The target is RaiA, a ribosome-associated translation inhibitor from the Bacteroidota/Chlorobiota group. The binding site takes in its N-terminal stretch, neighboring strands and loops, and a glutamate on a helix.

Target sequence: METPLQVTARHFDARPALRDHATKRLEKLERFYDGIVDAQVVLDADGRPPNDKKAEMTIGVYQKRLSATSTAASHEEAIDDCAEGLRRQLKTYKGKLKSTNQDRW

The starting design is a helical minibinder of 86 residues: SNLPFDPEALRRAAAAGDGPRLLELVRAVRAGMDPNVSPEDAHDQIRFFKRLLRRLRESRISPEDKERIRAEVTAIQWALARYARQ

Backbone model:
């Protein structure tokens, strides 16, 4: 993956497989929109098992940062939820870019 | 706008599979970075380096040189992202 990605795990070490999961989800977002310039993922546990795995995923785009947060039974699931949330935000962001360009011409 | 480096030299080194040359060129880019780059120019450069990393992955450059070049490019991209947020 060619976009710089930083994964931070609080209170545990994120294994290579979990980092690969985050990478794959970012790659899917990049196929949807190629203007992502960086990404940060913060992983933590907050609360009582089994639904205590937290993820926050933040991406940089032109003049804006988009973020999503989720808590789930696994970090993989929480990352998936974040990625879907970001995809919806990217869809809206892309729509605003097209409308703004049309209005300015 | 004009990139502060020669993008074609980088593309040619990657296409030729010339790991040592590409590493030299990327190190020169890193050494000459200007923190006063505009956000738009920083993002354009990050996108150029994303494309360069795709070419690197598919190149015949040795795995050892690929890792060295990737580390330098990743450092450049993070610096550009930081400058764009200033």
């Amino acid at each position: 993956m060619e976009t710089p990605l930083q994964v931070t795990a609080r209170h545990f070490d994120a294994r290579p497989a979990l980092r690969d999961h985050a990478t794959k989800r970012l790659e899917k977002l990049e196929r949807f929109y190629d203007g992502i310039v960086d990404a940060q993922v913060v992983l933590d546990a907050d609360g009582r098992p089994p639904n205590d795995k937290k993820a926050e995923m933040t991406i940089g785009v032109y003049q804006k940062r988009l973020s999503a947060t989720s808590t789930a039974a696994s970090h993989e699931e929480a990352i998936d939820d974040c990625a879907e949330g970001l995809r919806r935000q990217l869809k809206t962001y892309k729509g605003k870019l097209k409308s703004t360009n049309q209005d300015r011409w | 706008s004009n990139l502060p480096f020669d993008p074609e030299a980088l593309r040619r080194a990657a296409a030729a599979g010339d790991g040592p040359r590409l590493l030299e060129l990327v190190r020169a880019v890193r050494a000459g970075m200007d923190p006063n780059v505009s956000p738009e120019d920083a993002h354009d450069q990050i996108r150029f380096f994303k494309r360069l990393l795709r070419r690197l992955r598919e190149s015949r450059i040795s795995p050892e040189d690929k890792e060295r070049i990737r580390a330098e490019v990743t450092a450049i991209q993070w610096a550009l992202a930081r400058y764009a947020r200033q």

All structures here are predictions, and every outcome is calculated from the modelled interface rather than measured.

In the starting model, the binder's third helix runs past target Tyr62, Val37, Glu30 and Glu2. Its fourth helix lies against the target's N-terminal stretch and Asp38. Each variant makes one swap in the current lead, which at first is the starting design.

Swapping binder Glu40 to Arg, in the third helix, leaves predicted binding about the same. The glutamate rests against target Tyr62 and hydrogen-bonds to it, whereas the arginine only grazes it. Binder His43 and Arg47 gain contact with target Trp105, which may offset that loss. The swap is not kept.

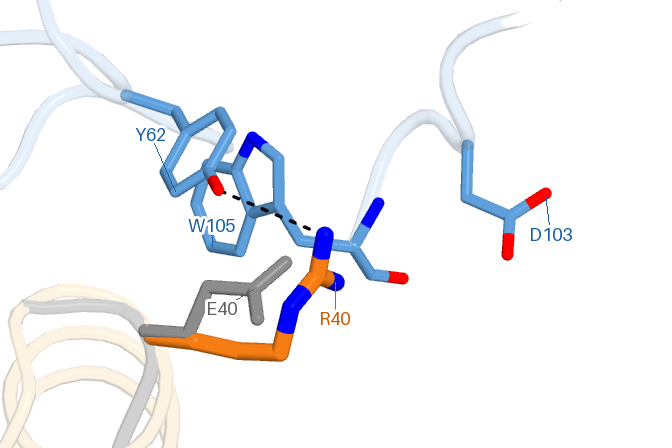
Binder Glu40 (gray) to Arg (orange) is shown with target Tyr62, Asp103 and Trp105 (blue). The close-ups each come from a single predicted structure, whose polar contacts are dashed; the discussion ignores those that don't recur across predictions.

Binder His43 to Asp is predicted to weaken binding greatly. The histidine, one turn further along, lies against target Val37 and Tyr62, and a short, charged side chain probably suits these largely nonpolar neighbors poorly. The variant cannot be placed reliably on the target, so its contacts are unknown.

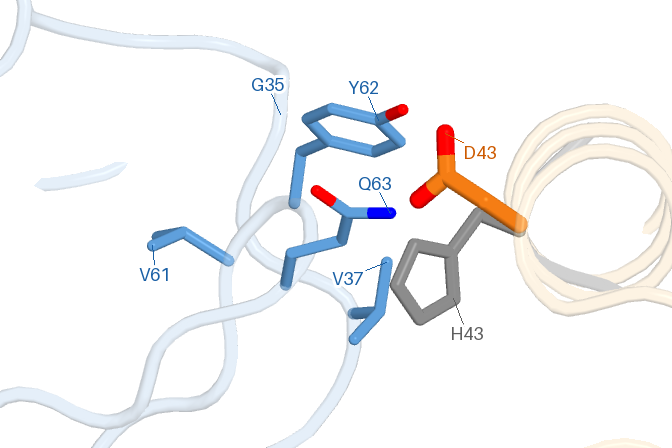
His43 to Asp is overlaid on the earlier pose, with target Gly35, Val37, Val61, Tyr62 and Gln63.

Changing binder Glu40 to Phe is disfavored by the calculation. Phenylalanine cannot keep the hydrogen bond to target Tyr62, but arginine also gives it up without penalty, so that alone is no explanation. No dependable model of the complex emerges to clarify the result.

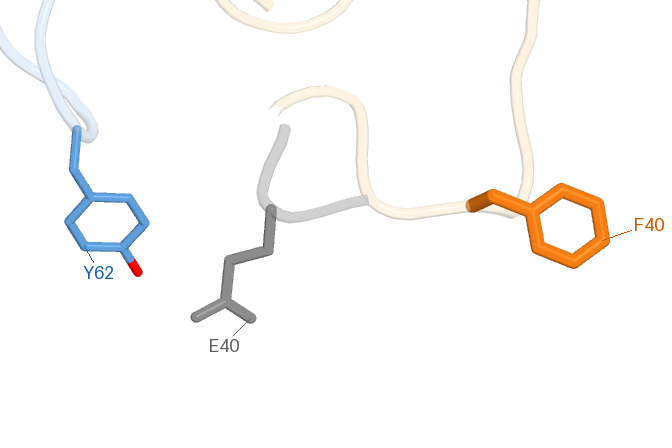
Glu40 to Phe is overlaid on the earlier pose beside target Tyr62.

Binder Arg57 to Leu, late in the third helix, gives a predicted loss. The arginine forms a salt bridge with target Glu2, which leucine cannot do. Losing that charge pair is the likely cause, although the variant's position on the target is uncertain.

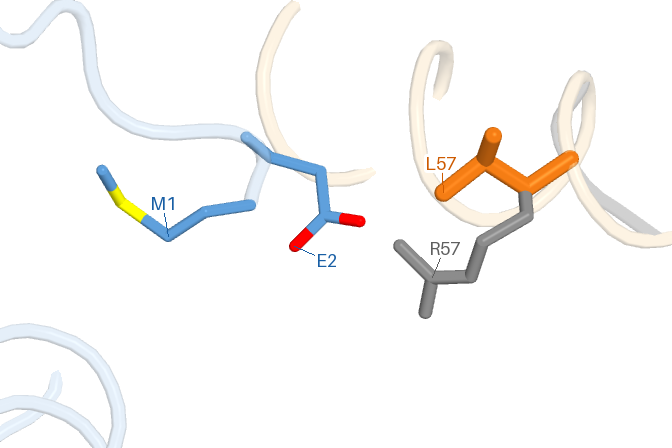
Arg57 to Leu is superimposed on the earlier pose, with target Met1 and Glu2.

With Arg47 to Met, also in the third helix, the design is expected to be a stronger binder. The arginine has no consistent partner on the target, while the methionine settles against Gly35 in a target loop. Glycine leaves the backbone exposed, and a flexible, nonpolar side chain may fit well over it. This variant becomes the current lead.

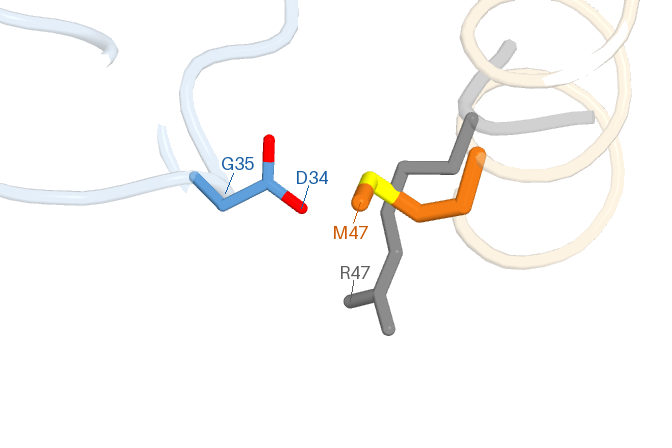
Arg47 to Met is shown with target Asp34 and Gly35.

Binder Lys50 to Asn brings a large predicted loss. From the middle of the third helix, the lysine forms a salt bridge with target Glu30, hydrogen-bonds to Thr3 and the backbone of Asp34 and Ile36, and touches Glu2. Asparagine is neutral and probably too short to serve this network, and the model finds no reliable binding arrangement.

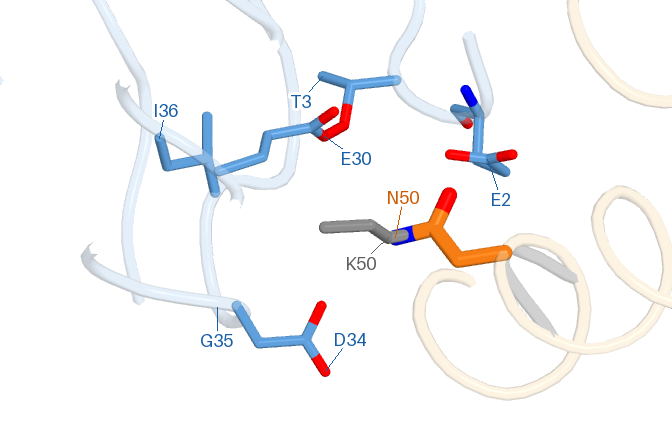
Lys50 to Asn is overlaid on the earlier pose, with target Glu2, Thr3, Glu30 and Asp34 through Ile36.

In the binder's fourth helix, Arg85 to Met is predicted to weaken binding. Methionine keeps the contact with target Arg65 and removes the like charge beside it, but gives up a salt bridge to target Asp38. In this design, the bridge appears to outweigh the repulsion.

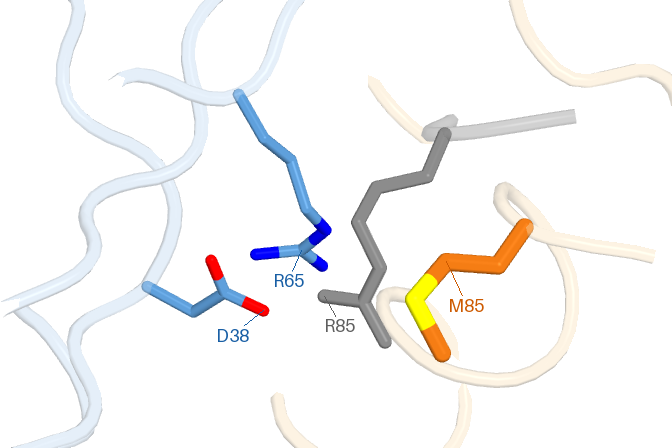
Arg85 to Met is shown with target Asp38 and Arg65.

The calculation disfavors binder Trp78 to Thr, in the same helix. The tryptophan spreads across target Pro4, Leu5, Gln6, Asp38 and Gln40, whereas threonine merely brushes Pro4. The smaller side chain presumably leaves too much of this strand surface uncovered.

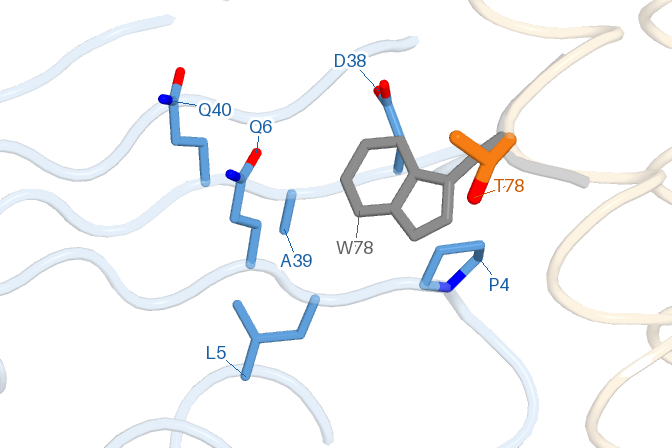
Trp78 to Thr is shown with target Pro4 through Gln6 and Asp38 through Gln40.

Binder Trp78 to Ala is expected to bind far more weakly than the current lead. A methyl group can replace little of the indole's broad contact with the target strands, which again suggests that size matters here. The bound arrangement is too uncertain to describe.

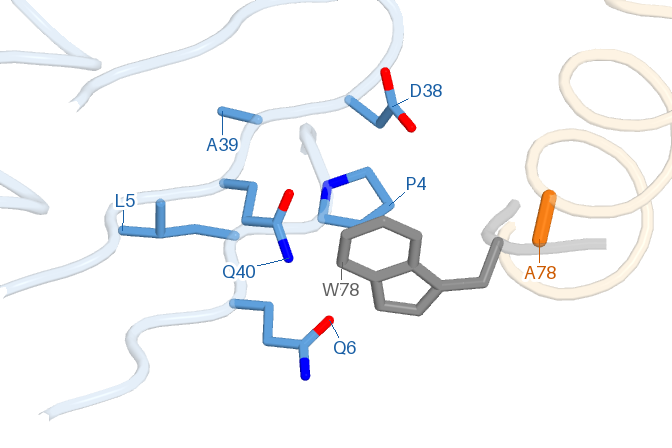
Trp78 to Ala is shown with target Pro4 through Gln6 and Asp38 through Gln40.

Binder Arg54 to Phe, in the third helix, is strongly disfavored by the calculation. The arginine lies against target Glu2 in the current lead and also forms a salt bridge with it in the starting model. A rigid, uncharged ring is probably a poor partner for this acidic residue, though the variant yields no trustworthy placement.

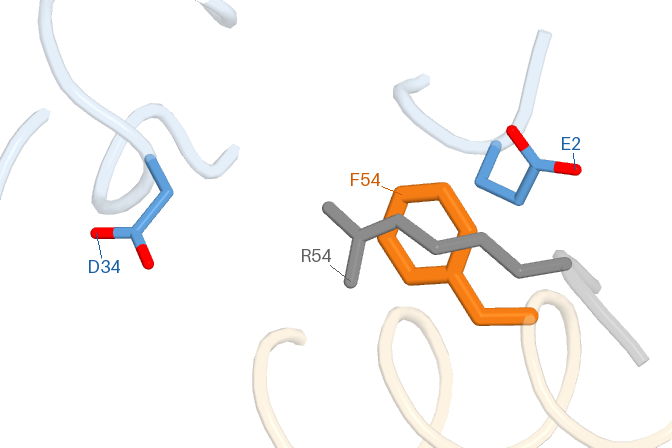
Arg54 to Phe is shown with target Glu2 and Asp34.

Swapping binder Lys50 to Thr is predicted to weaken binding sharply. Like asparagine, threonine lacks the charge to pair with target Glu30 and the reach that brings lysine to the backbone of Asp34 and Ile36. The complex is again poorly defined, and both results point to a need for length, positive charge or both.

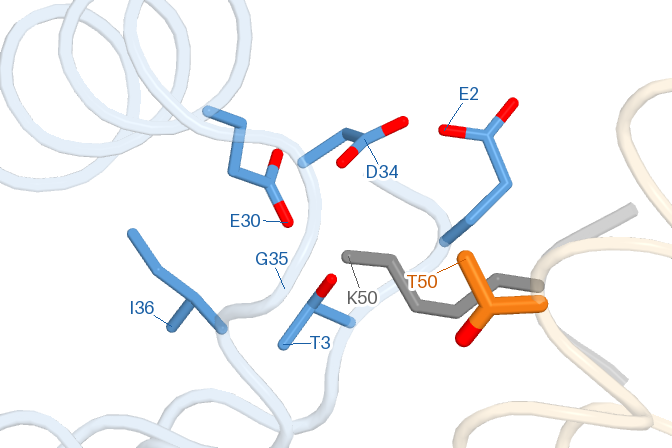
Lys50 to Thr is shown with target Glu2, Thr3, Glu30 and Asp34 through Ile36.

Binder Trp78 to Tyr results in a predicted loss. Tyrosine still meets target Pro4 and adds a hydrogen bond to the backbone of Leu5, but no longer covers Gln6, Asp38 or Gln40. Elsewhere, binder Met47 reaches target Val37, and binder Asp44 comes near the like-charged target Asp103. The new contacts apparently do not make up for the smaller ring.

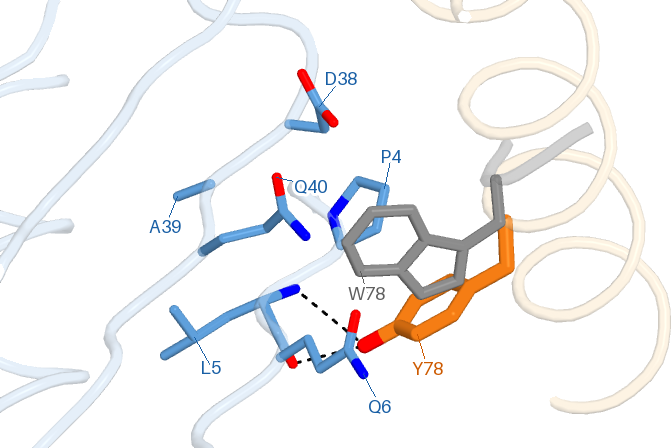
Trp78 to Tyr is shown with target Pro4 through Gln6 and Asp38 through Gln40.

Binder Glu40 to Arg, now made alongside Met47, gives a large predicted gain. In the current lead the glutamate touches target Tyr62 without a hydrogen bond, and the arginine does the same, so the local contacts do not explain the result. Farther away, backbone hydrogen bonds appear between binder Ala84 and target Gln63, and between binder Arg85 and target Lys64, perhaps because the binder sits slightly differently. The same swap makes no difference alongside Arg47, so its effect depends on the surrounding sequence. The current lead now carries Arg40 and Met47.

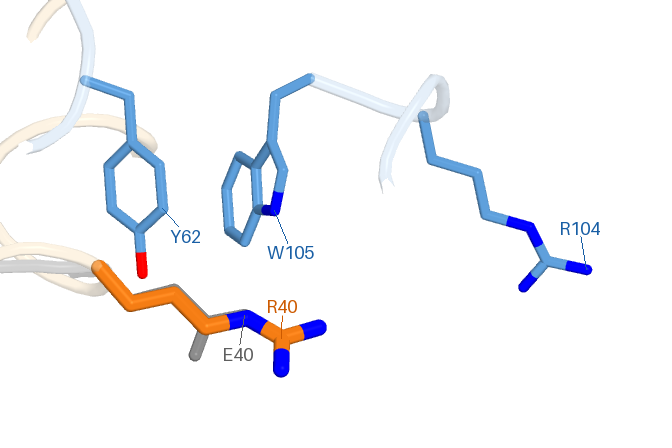
Glu40 to Arg is shown with target Tyr62, Arg104 and Trp105.

Binder Arg11 to Met has essentially no effect on predicted binding. The position lies in the first helix, where neither side chain makes lasting contact with the target. Arg11 stays.

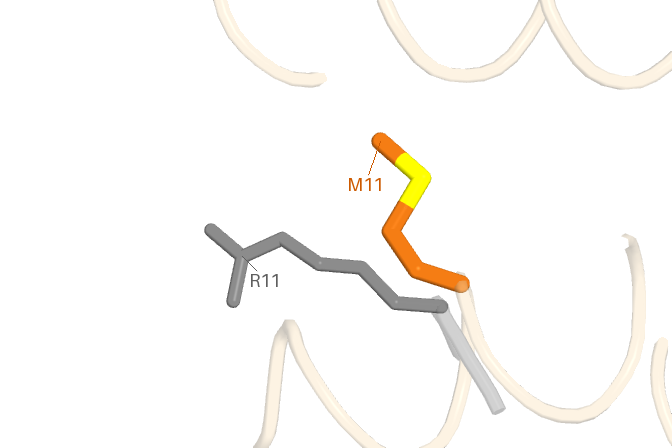
Arg11 to Met is shown with no target residue near enough to draw.

Binder Ile46 to Ala, in the third helix, is favored by the calculation. Alanine still touches target Val37, and binder Met47 now reaches that valine too, suggesting that the smaller side chain lets the helix fit more closely. The gain comes despite the loss of the backbone hydrogen bonds to target Gln63 and Lys64 and of the salt bridge from binder Arg85 to target Asp38. Ala46 joins the current lead.

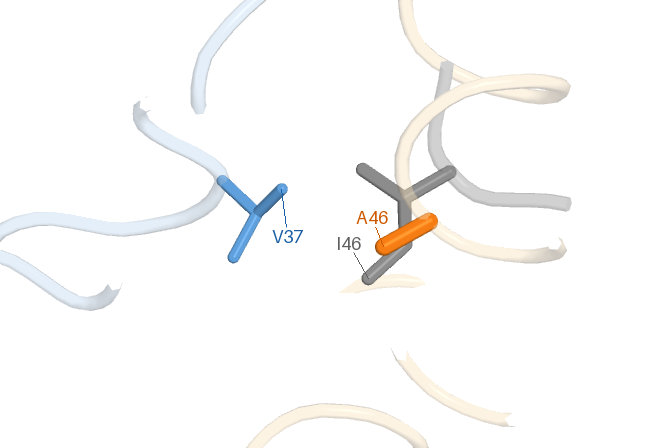
Ile46 to Ala is shown with target Val37.

With Arg40 to Tyr, the design is expected to be a weaker binder. The arginine leans on target Tyr62, while the new tyrosine finds no stable partner. Binder His43 gains a hydrogen bond to the backbone of target Gly35 and contacts with Val37 and Val61, evidently without compensating. Together with the phenylalanine result, this suggests that an aromatic ring fits position 40 poorly. Arg40 is retained.

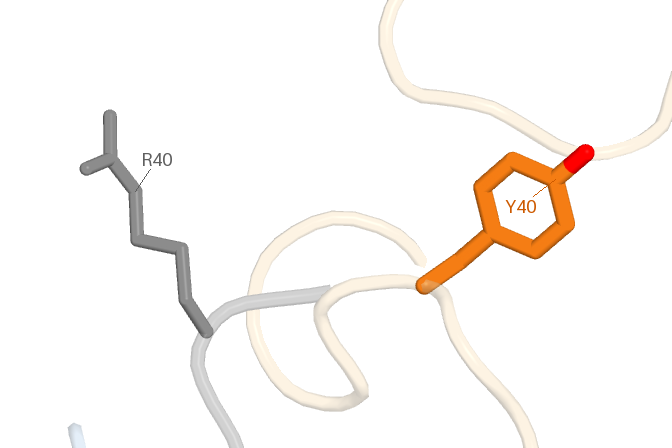
Arg40 to Tyr is shown with the earlier binder overlaid on the new pose and no target residue near enough to draw.

Binder Arg11 to Met, repeated in the current lead, again leaves predicted binding about level. Neither residue engages the target consistently, and the swap is not carried forward.

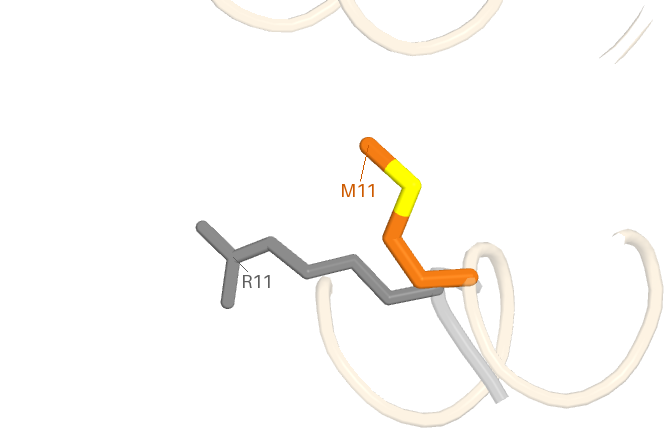
Arg11 to Met is shown with no target residue in drawing range.

The best design overall combines Glu40 to Arg, Ile46 to Ala and Arg47 to Met. It is expected to be a far stronger binder than the starting design, and its interface is modelled with confidence.

Final sequence: SNLPFDPEALRRAAAAGDGPRLLELVRAVRAGMDPNVSPRDAHDQAMFFKRLLRRLRESRISPEDKERIRAEVTAIQWALARYARQ

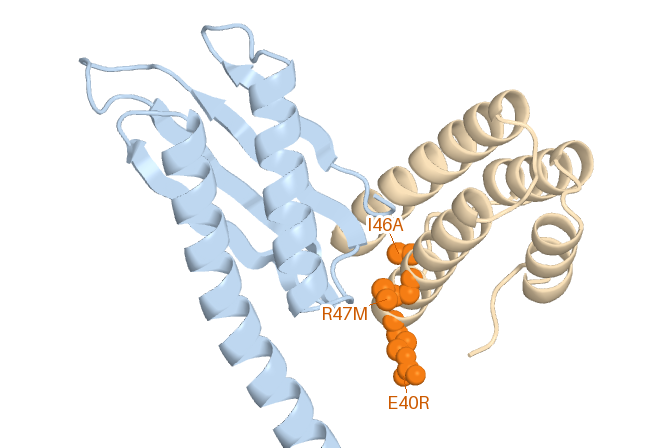
The final complex is shown with the target in pale blue, the binder in pale orange and the side chains that differ from the start as orange spheres.

Against this site, the predictions favor a binder that presents long, positively charged side chains to the target's acidic residues. Binder Lys50 pairs with target Glu30 and hydrogen-bonds to the nearby loop backbone, while binder Arg54 and Arg57 pair with target Glu2. The predictions also favor a broad tryptophan ring at binder position 78 to cover the target strands, and histidine at 43 beside target Tyr62. Arginine is preferred to methionine at binder position 85, although its salt bridge is absent from the final model.

Near target Gly35 and Val37, the favored binder residues are a small alanine at 46 and a flexible, nonpolar methionine at 47. With that methionine present, arginine is preferred at 40. The swaps to avoid, by these calculations, are short neutral side chains at 50, hydrophobic replacements at 54 or 57, smaller side chains at 78, aspartate at 43 and aromatic rings at 40.